A lysine on a loop stands out at the edge of a site otherwise lined mostly with hydrophobic and small polar side chains. The site belongs to an anti-sigma factor antagonist from Bacteroidota, and the binder is a nanobody, numbered sequentially along its chain. Structures and outcomes alike are computed, with each effect drawn from comparing modelled interfaces rather than from measurement.

Target sequence: MKFTHYVEKDVSIVALEGNLLGEADSQPTLEFIQNQIGEGHKHFVLNLSLLKYVNSTGLSVLLTTLSKSRNAGGDLVLVNIPEQLRQLLQITKLIDVFTEYSSDKEGIDKFS

Starting nanobody: EVQLVESGGGLVQAGGSLRLSCVASGITISNHIFAWYRQPPGNERDWVATIFRDLTSYADSVKGRFTVSRDNAKNTLYLQMNSLEPEDTATYYCWDINTYIWGQGTLVTVSS

Modelled complex:
């Protein structure tokens, strides 16, 4: 899994690309987000438009990231949940733990 | 091998309370997604609650009455059920979503 990032209006935007299958393939992304929290960024937008595949262990990674953001006093929102992840969130009954937007801008505006 | 063992079911009068336990072995529960389901007699399994770390979600029919929790030191999940109604009569199961392992179930009977 790859990611790109930028910061706008004190919101960290992280775009994920490829497969989210667990901690091993997401380790660089998790370290980046943890470092952002350490630098005082606590509001995150995860853009999922380019995710290809996600399993239940990958969902655990997303939930861990949400939990870390909230424990830092912030929040994390998702942009463009792919259909496979939406089905997984519905099966696990966790769809309502995340807030979803259609664009990075809407996600950024949530924290303004 | 992952095993989940539920306990704490029994007969209780309407308005009463029970606490169910789900003891896990073969895994450490801290990074797994767990759910409680229930199966009323002659019916399908219905979702009750999901828990991952400090994140929880509840079915509308149990919100405000049931609380899911966990004790990592005891490797145990709990379902506290308050203000029980006859409609809560069911076999209650815990489920580890990451491994797809279910417990054997524990029967709760609520009498009027």

Initially, the binder's Ile33, Phe52 and Leu55 gather around the target's Leu63, while its Trp47 rests against that lysine, Lys93. Binder residues Thr50, Asp54, Ser57 and Asn98 supply hydrogen bonds. All substitutions are in the binder, and each design is compared with the parent sequence, the best one so far.

## Design 1: CDR3

What does Asn98Arg + Tyr100Leu do?

Prediction: The pair underperforms in silico. Asn98 hydrogen-bonds to the target's Ser60 and Ser56 backbone, whereas arginine only grazes target Ser56 and Thr57. Position 100 makes no lasting contact either way, so the lost bonds are the likelier cause.

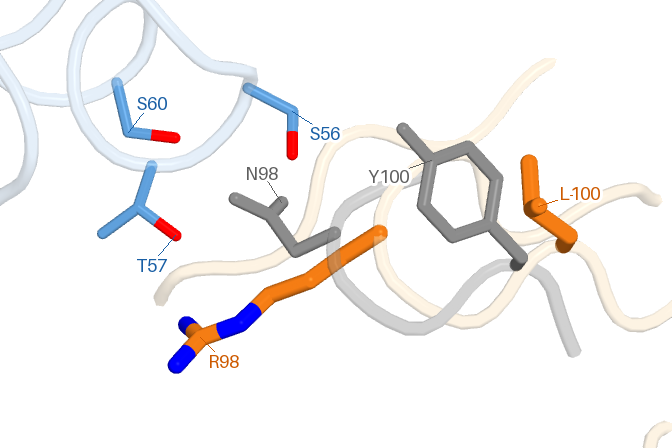
Asn98Arg + Tyr100Leu near target Ser56, Thr57 and Ser60, with old side chains gray, new ones orange and target residues blue. The close-ups each come from a single predicted structure, whose polar contacts are dashed; some don't hold up in repeat predictions, and the text doesn't count them.

## Design 2: CDR1 and CDR2

How does Ile33Leu + Phe52Ala + Ser57Met fare?

Prediction: It is expected to weaken binding greatly, and the model cannot place the binder reliably. In the parent, Ile33 and Phe52 cover the target's Leu63, and Ser57 bonds to the backbone of target Lys93. Alanine offers less surface and methionine lacks a hydroxyl, but their effects cannot be separated.

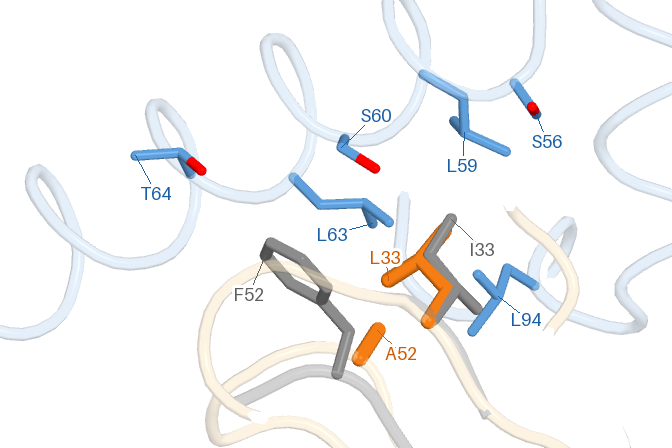
Ile33Leu + Phe52Ala overlaid on the parent's pose, near target Leu59, Ser60, Leu63 and Leu94.

## Design 3: position 52

What follows from Phe52Ile?

Prediction: This design outperforms in silico by a wide margin and becomes the parent sequence. Isoleucine touches the target's Ser60 and Leu63, as phenylalanine does. In addition, the binder's Asn31 backbone now bonds to target Ser60, and its Arg53 meets target Thr64 and bonds to Ser67. The smaller side chain may let the loops settle closer to the helix.

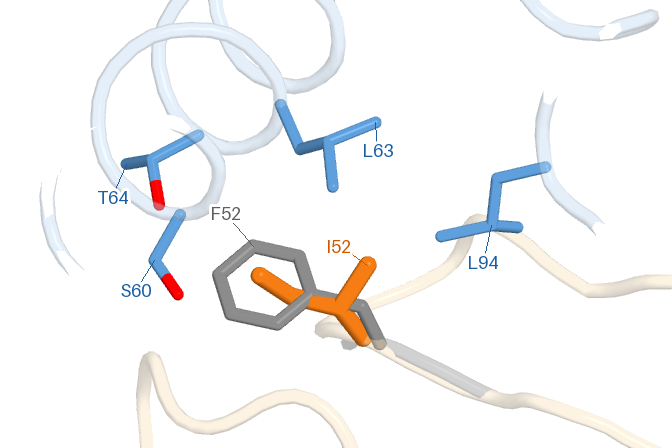
Phe52Ile beside target Ser60, Leu63, Thr64 and Leu94.

## Design 4: CDR2 and CDR3

What is the effect of Asp54Phe + Asn98Ser?

Prediction: Modelled binding is much weaker, with no dependable pose. Phenylalanine cannot reproduce Asp54's hydrogen bond to the target's Ser67, and serine may be too short to replace Asn98 at target Ser56 and Ser60. Either could be responsible.

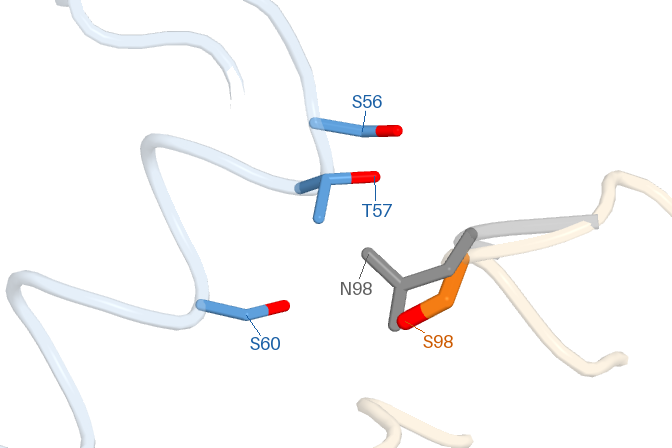
Asn98Ser overlaid on the parent's pose, near target Ser56, Thr57 and Ser60.

## Design 5: positions 53, 54 and 98

How does Arg53Glu + Asp54Thr + Asn98Thr compare?

Prediction: It falls far behind in silico. Glu53 still lies against the target's Thr64 and Ser67 but lacks arginine's bond to Ser67. Thr54 keeps a bond to that serine, Thr98 bonds to target Ser56 and Ser60, and the binder's Asn31 gains one to target Thr64. These contacts do not explain so large a drop.

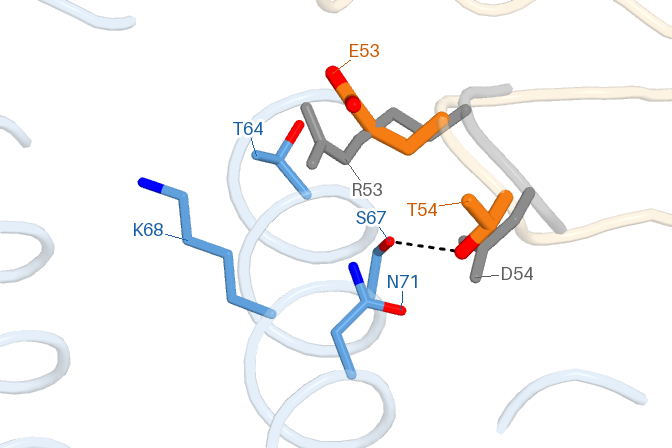
Arg53Glu + Asp54Thr near target Thr64, Ser67, Lys68 and Asn71.

## Design 6: position 53

What about Arg53Gln?

Prediction: Computed binding is essentially unchanged, and the parent stays. Glutamine keeps arginine's packing against the target's Thr64 and Ser67 without the bond to Ser67, while the binder's Asp54 switches its bond from Ser67 to target Asn71. A positive charge at position 53 seems dispensable.

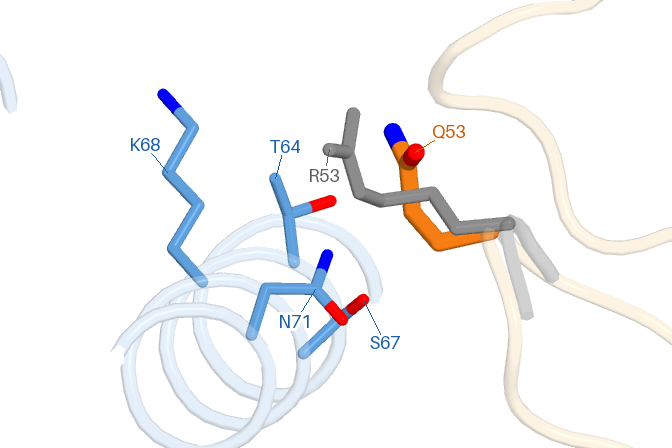
Arg53Gln near target Thr64, Ser67, Lys68 and Asn71.

## Design 7: position 57

What does Ser57Thr change?

Prediction: It is predicted to weaken binding. Threonine preserves serine's bond to the target's Lys93 backbone, and the binder's Ile33 gains contact with target Leu94, so the contacts show no obvious fault. The extra methyl group may fit poorly beside the target's loop.

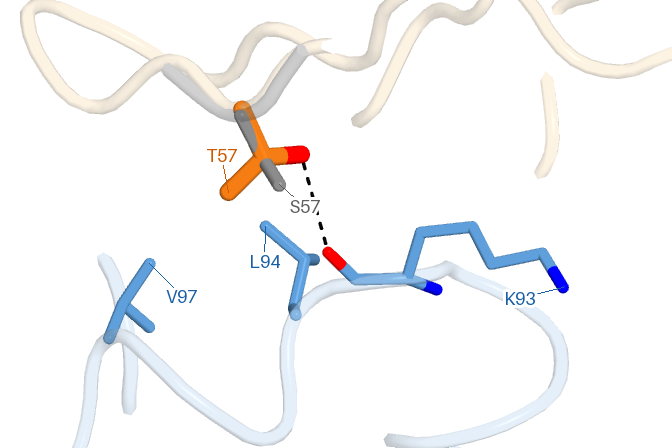
Ser57Thr beside target Lys93, Leu94 and Val97.

## Design 8: positions 57 and 98

Where does Ser57Tyr + Asn98Asp lead?

Prediction: It underperforms heavily in silico, and its placement is uncertain. Tyrosine puts a large ring where serine meets the target's Lys93 backbone. Aspartate, unlike Asn98, has no side-chain donor for the backbone carbonyl of target Ser56. Both are plausible causes.

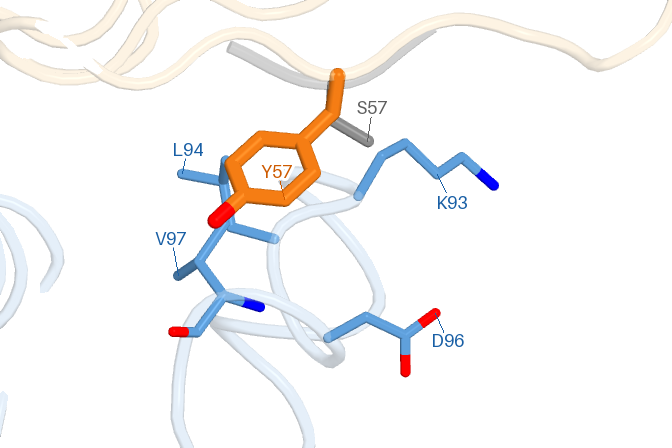
Ser57Tyr overlaid on the parent's pose, near target Lys93, Leu94, Asp96 and Val97.

## Design 9: position 50

How does the interface respond to Thr50Glu?

Prediction: Binding is expected to weaken sharply, and no trustworthy pose emerges. Thr50 bonds to the target's Thr92 backbone and sits against its Leu94. Glutamate is longer and charged, probably a poor match for a backbone carbonyl and a hydrophobic neighbour.

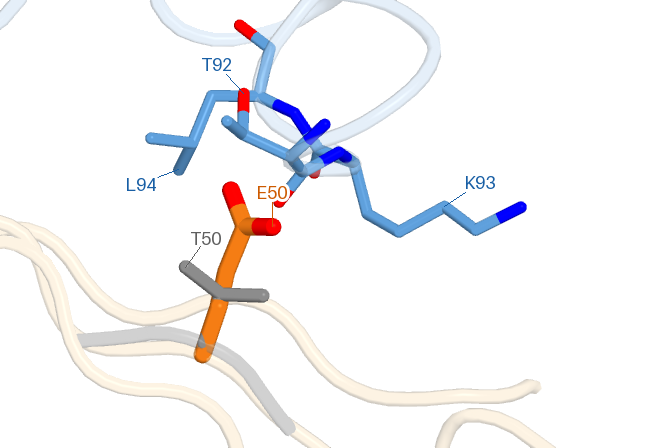
Thr50Glu overlaid on the parent's pose, near target Thr92, Lys93 and Leu94.

## Design 10: position 57

What happens with Ser57Val?

Prediction: The design does far worse in silico, with no reliable pose. Valine is shaped like threonine but has no hydroxyl to bond to the target's Lys93 backbone. Together with Design 7, this suggests that branching is costly here and losing the hydroxyl costlier still.

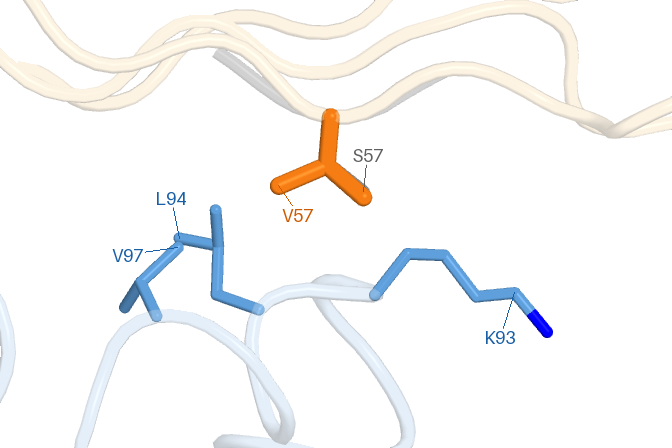
Ser57Val overlaid on the parent's pose, near target Lys93, Leu94 and Val97.

## Design 11: position 55

What comes of Leu55Tyr?

Prediction: It is predicted to weaken binding considerably. Leucine touches the target's Leu63, Leu66 and Ser67, whereas tyrosine lies against Leu63, Leu94 and Val97 in a shifted pose. The binder's Ile33 leaves target Leu59 and Leu63 for Ser56, and its Asn31 loses the bond to target Ser60. The ring seems too bulky for the original arrangement.

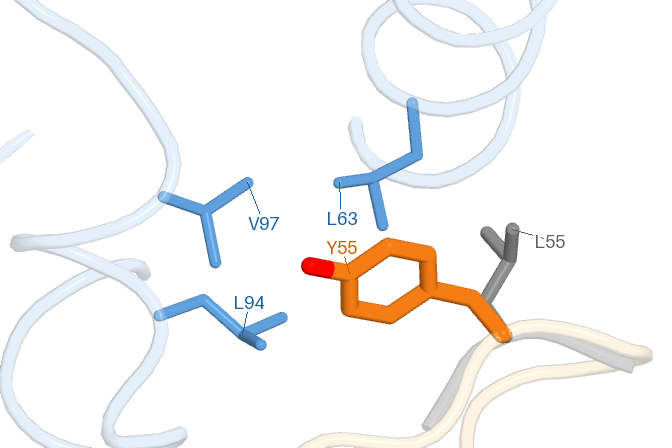
Leu55Tyr with the parent overlaid on the new pose, near target Leu63, Leu94 and Val97.

## Design 12: positions 54 and 57

How does Asp54Leu + Ser57Asp perform?

Prediction: It underperforms badly in silico, leaving the pose unresolved. Leucine cannot take over Asp54's bond to the target's Ser67, and aspartate cannot donate a bond to the target's Lys93 backbone as serine can. The share of each is unknown.

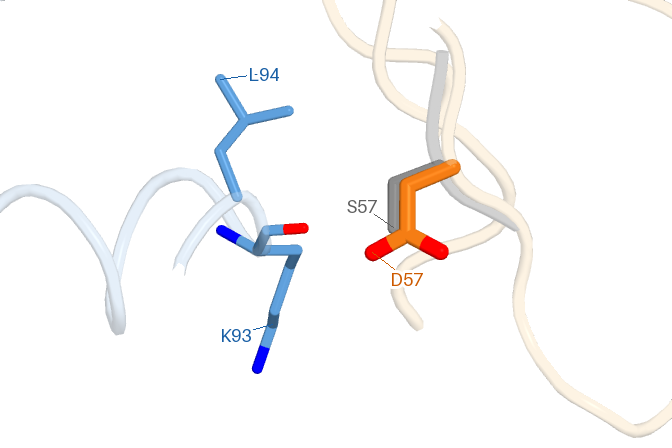
Ser57Asp overlaid on the parent's pose, near target Lys93 and Leu94.

## Design 13: positions 30, 31 and 52

What results from Ser30Asp + Asn31Asp + Ile52Phe?

Prediction: Computed binding weakens greatly. Position 30 stays clear of the target, while Asp31 loses asparagine's bonds to target Glu23 and Ser60. Phe52 still meets target Ser60 and Leu63, but the binder's Arg53 parts from target Ser67. This largely reverses Design 3, pointing to the restored ring, though the aspartates may contribute.

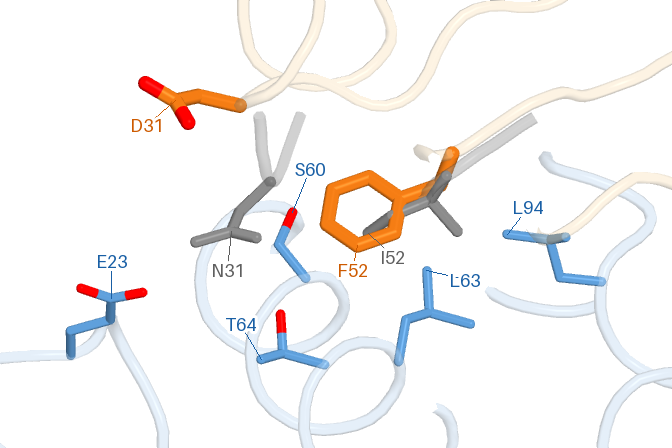
Ile52Phe + Asn31Asp near target Glu23, Ser60, Leu63 and Thr64.

## Design 14: all three CDRs

What does Asn31Asp + Arg53Gln + Ile97His do?

Prediction: The trio is predicted to strengthen binding and is carried forward. Asp31 gives up the bond to target Glu23 but keeps its backbone bond to Ser60. Gln53 bonds to target Thr64 instead of Ser67, which the binder's Asp54 also releases. His97 retains isoleucine's contact with target Thr92 and adds a backbone bond to Ser56. Arg53Gln alone is neutral, so the gain presumably involves the other substitutions or their combination.

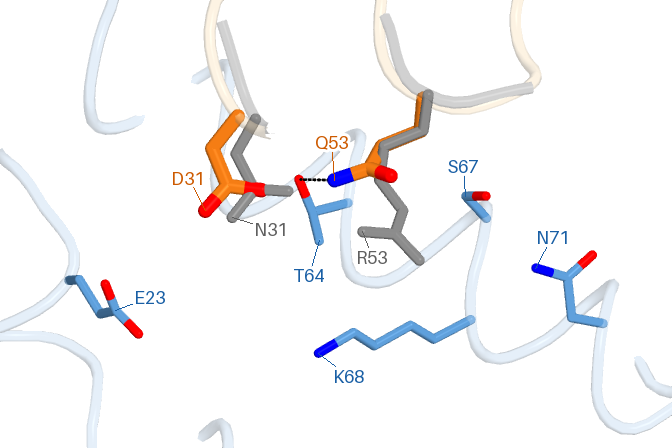
Arg53Gln + Asn31Asp near target Glu23, Thr64, Ser67 and Asn71.

## Design 15: positions 30 and 55

How does Ser30Glu + Leu55Ile fare?

Prediction: It outperforms in silico and becomes the parent sequence. Ile55 keeps leucine's contacts with the target's Leu63 and Leu66 and also reaches its Val97, while the binder's Asp54 regains the bond to target Ser67. Position 30 still makes no lasting contact, so better hydrophobic packing is a likely, though not isolated, explanation.

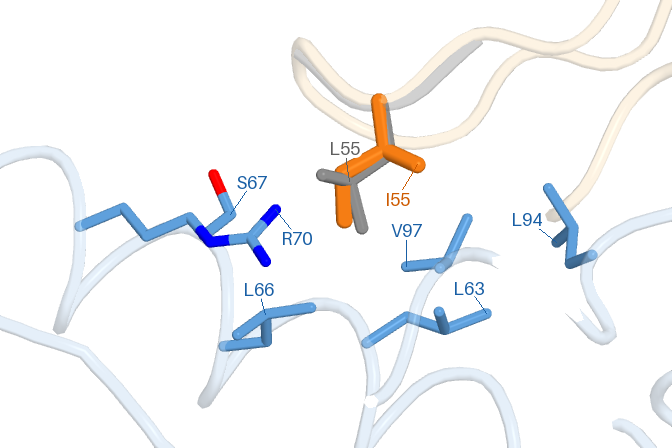
Leu55Ile among target Leu63, Leu66, Leu94 and Val97.

## Design 16: positions 57 and 98

What is the effect of Ser57Gln + Asn98Trp?

Prediction: A large loss of binding is expected. Gln57 touches target Val97 instead of bonding to the Lys93 backbone, and Trp98 leans on target Thr57 instead of bonding to Ser60. The binder's Gln53 also leaves target Thr64. New bonds from binder Asp54 to target Asn71 and binder His97 to target Ser56 apparently cannot compensate.

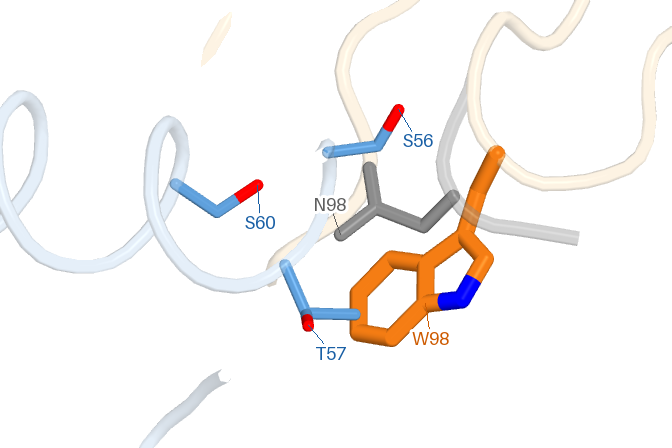
Asn98Trp near target Ser56, Thr57 and Ser60.

## Design 17: position 55

What follows from Ile55Thr?

Prediction: It underperforms markedly in silico. Threonine keeps contact with the target's Val97 but loses Leu63 and Leu66, probably because it is too small and polar for that patch. The binder's Ile33 and Ile52 also slip off target Ser60, and its Asp31 comes near the like-charged target Glu23.

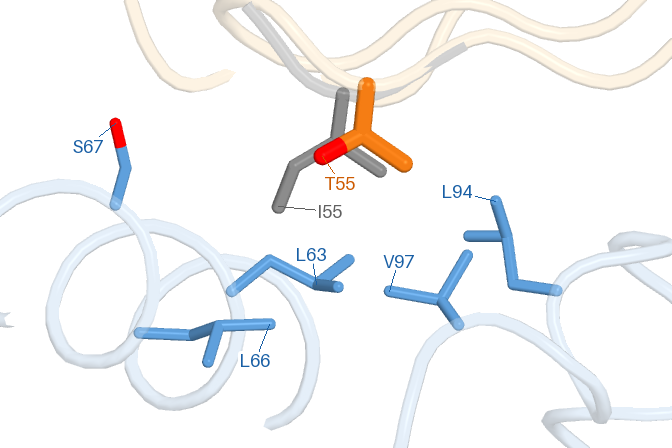
Ile55Thr among target Leu63, Leu66, Leu94 and Val97.

## What the predictions favor

Design 15 is the best overall, with a confidently modelled interface and much stronger predicted binding than the start. It carries Ser30Glu + Asn31Asp + Phe52Ile + Arg53Gln + Leu55Ile + Ile97His.

Final nanobody: EVQLVESGGGLVQAGGSLRLSCVASGITIEDHIFAWYRQPPGNERDWVATIIQDITSYADSVKGRFTVSRDNAKNTLYLQMNSLEPEDTATYYCWDHNTYIWGQGTLVTVSS

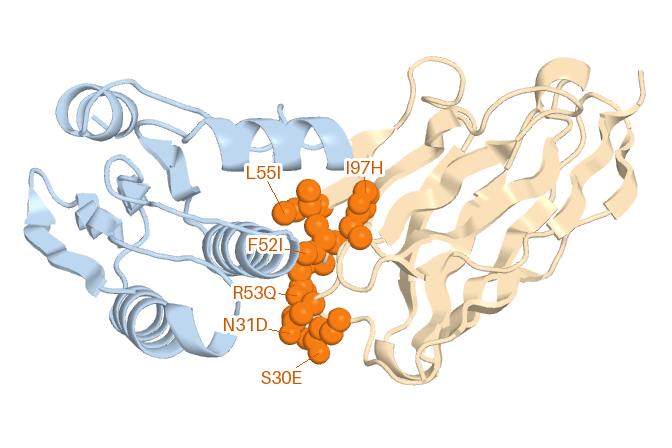
The final complex, with the target pale blue, the binder pale orange and side chains that differ from the start as orange spheres.

The predictions favor medium-sized aliphatic side chains around the target's Leu63, supplied by isoleucines at binder positions 33, 52 and 55. Phe52Ile is the clearest individual gain. Aromatic rings at 52 or 55 fare poorly, as does the small, polar threonine at 55.

Along the target's Thr92 and Lys93 backbone, they favor small hydroxyl side chains, namely the binder's Thr50 and Ser57. Avoid glutamate at 50, and even threonine or valine at 57.

The serines and threonines of the target's helix appear to suit polar partners: binder Asn98 and the Asp31 backbone at Ser60, Gln53 at Thr64, and Asp54 at Ser67. The binder's His97 lies against target Ile91 and Thr92. Position 53 accepts arginine or glutamine. Every design replacing Asp54 or Asn98 underperforms, though always alongside other substitutions, so keeping them is the cautious choice.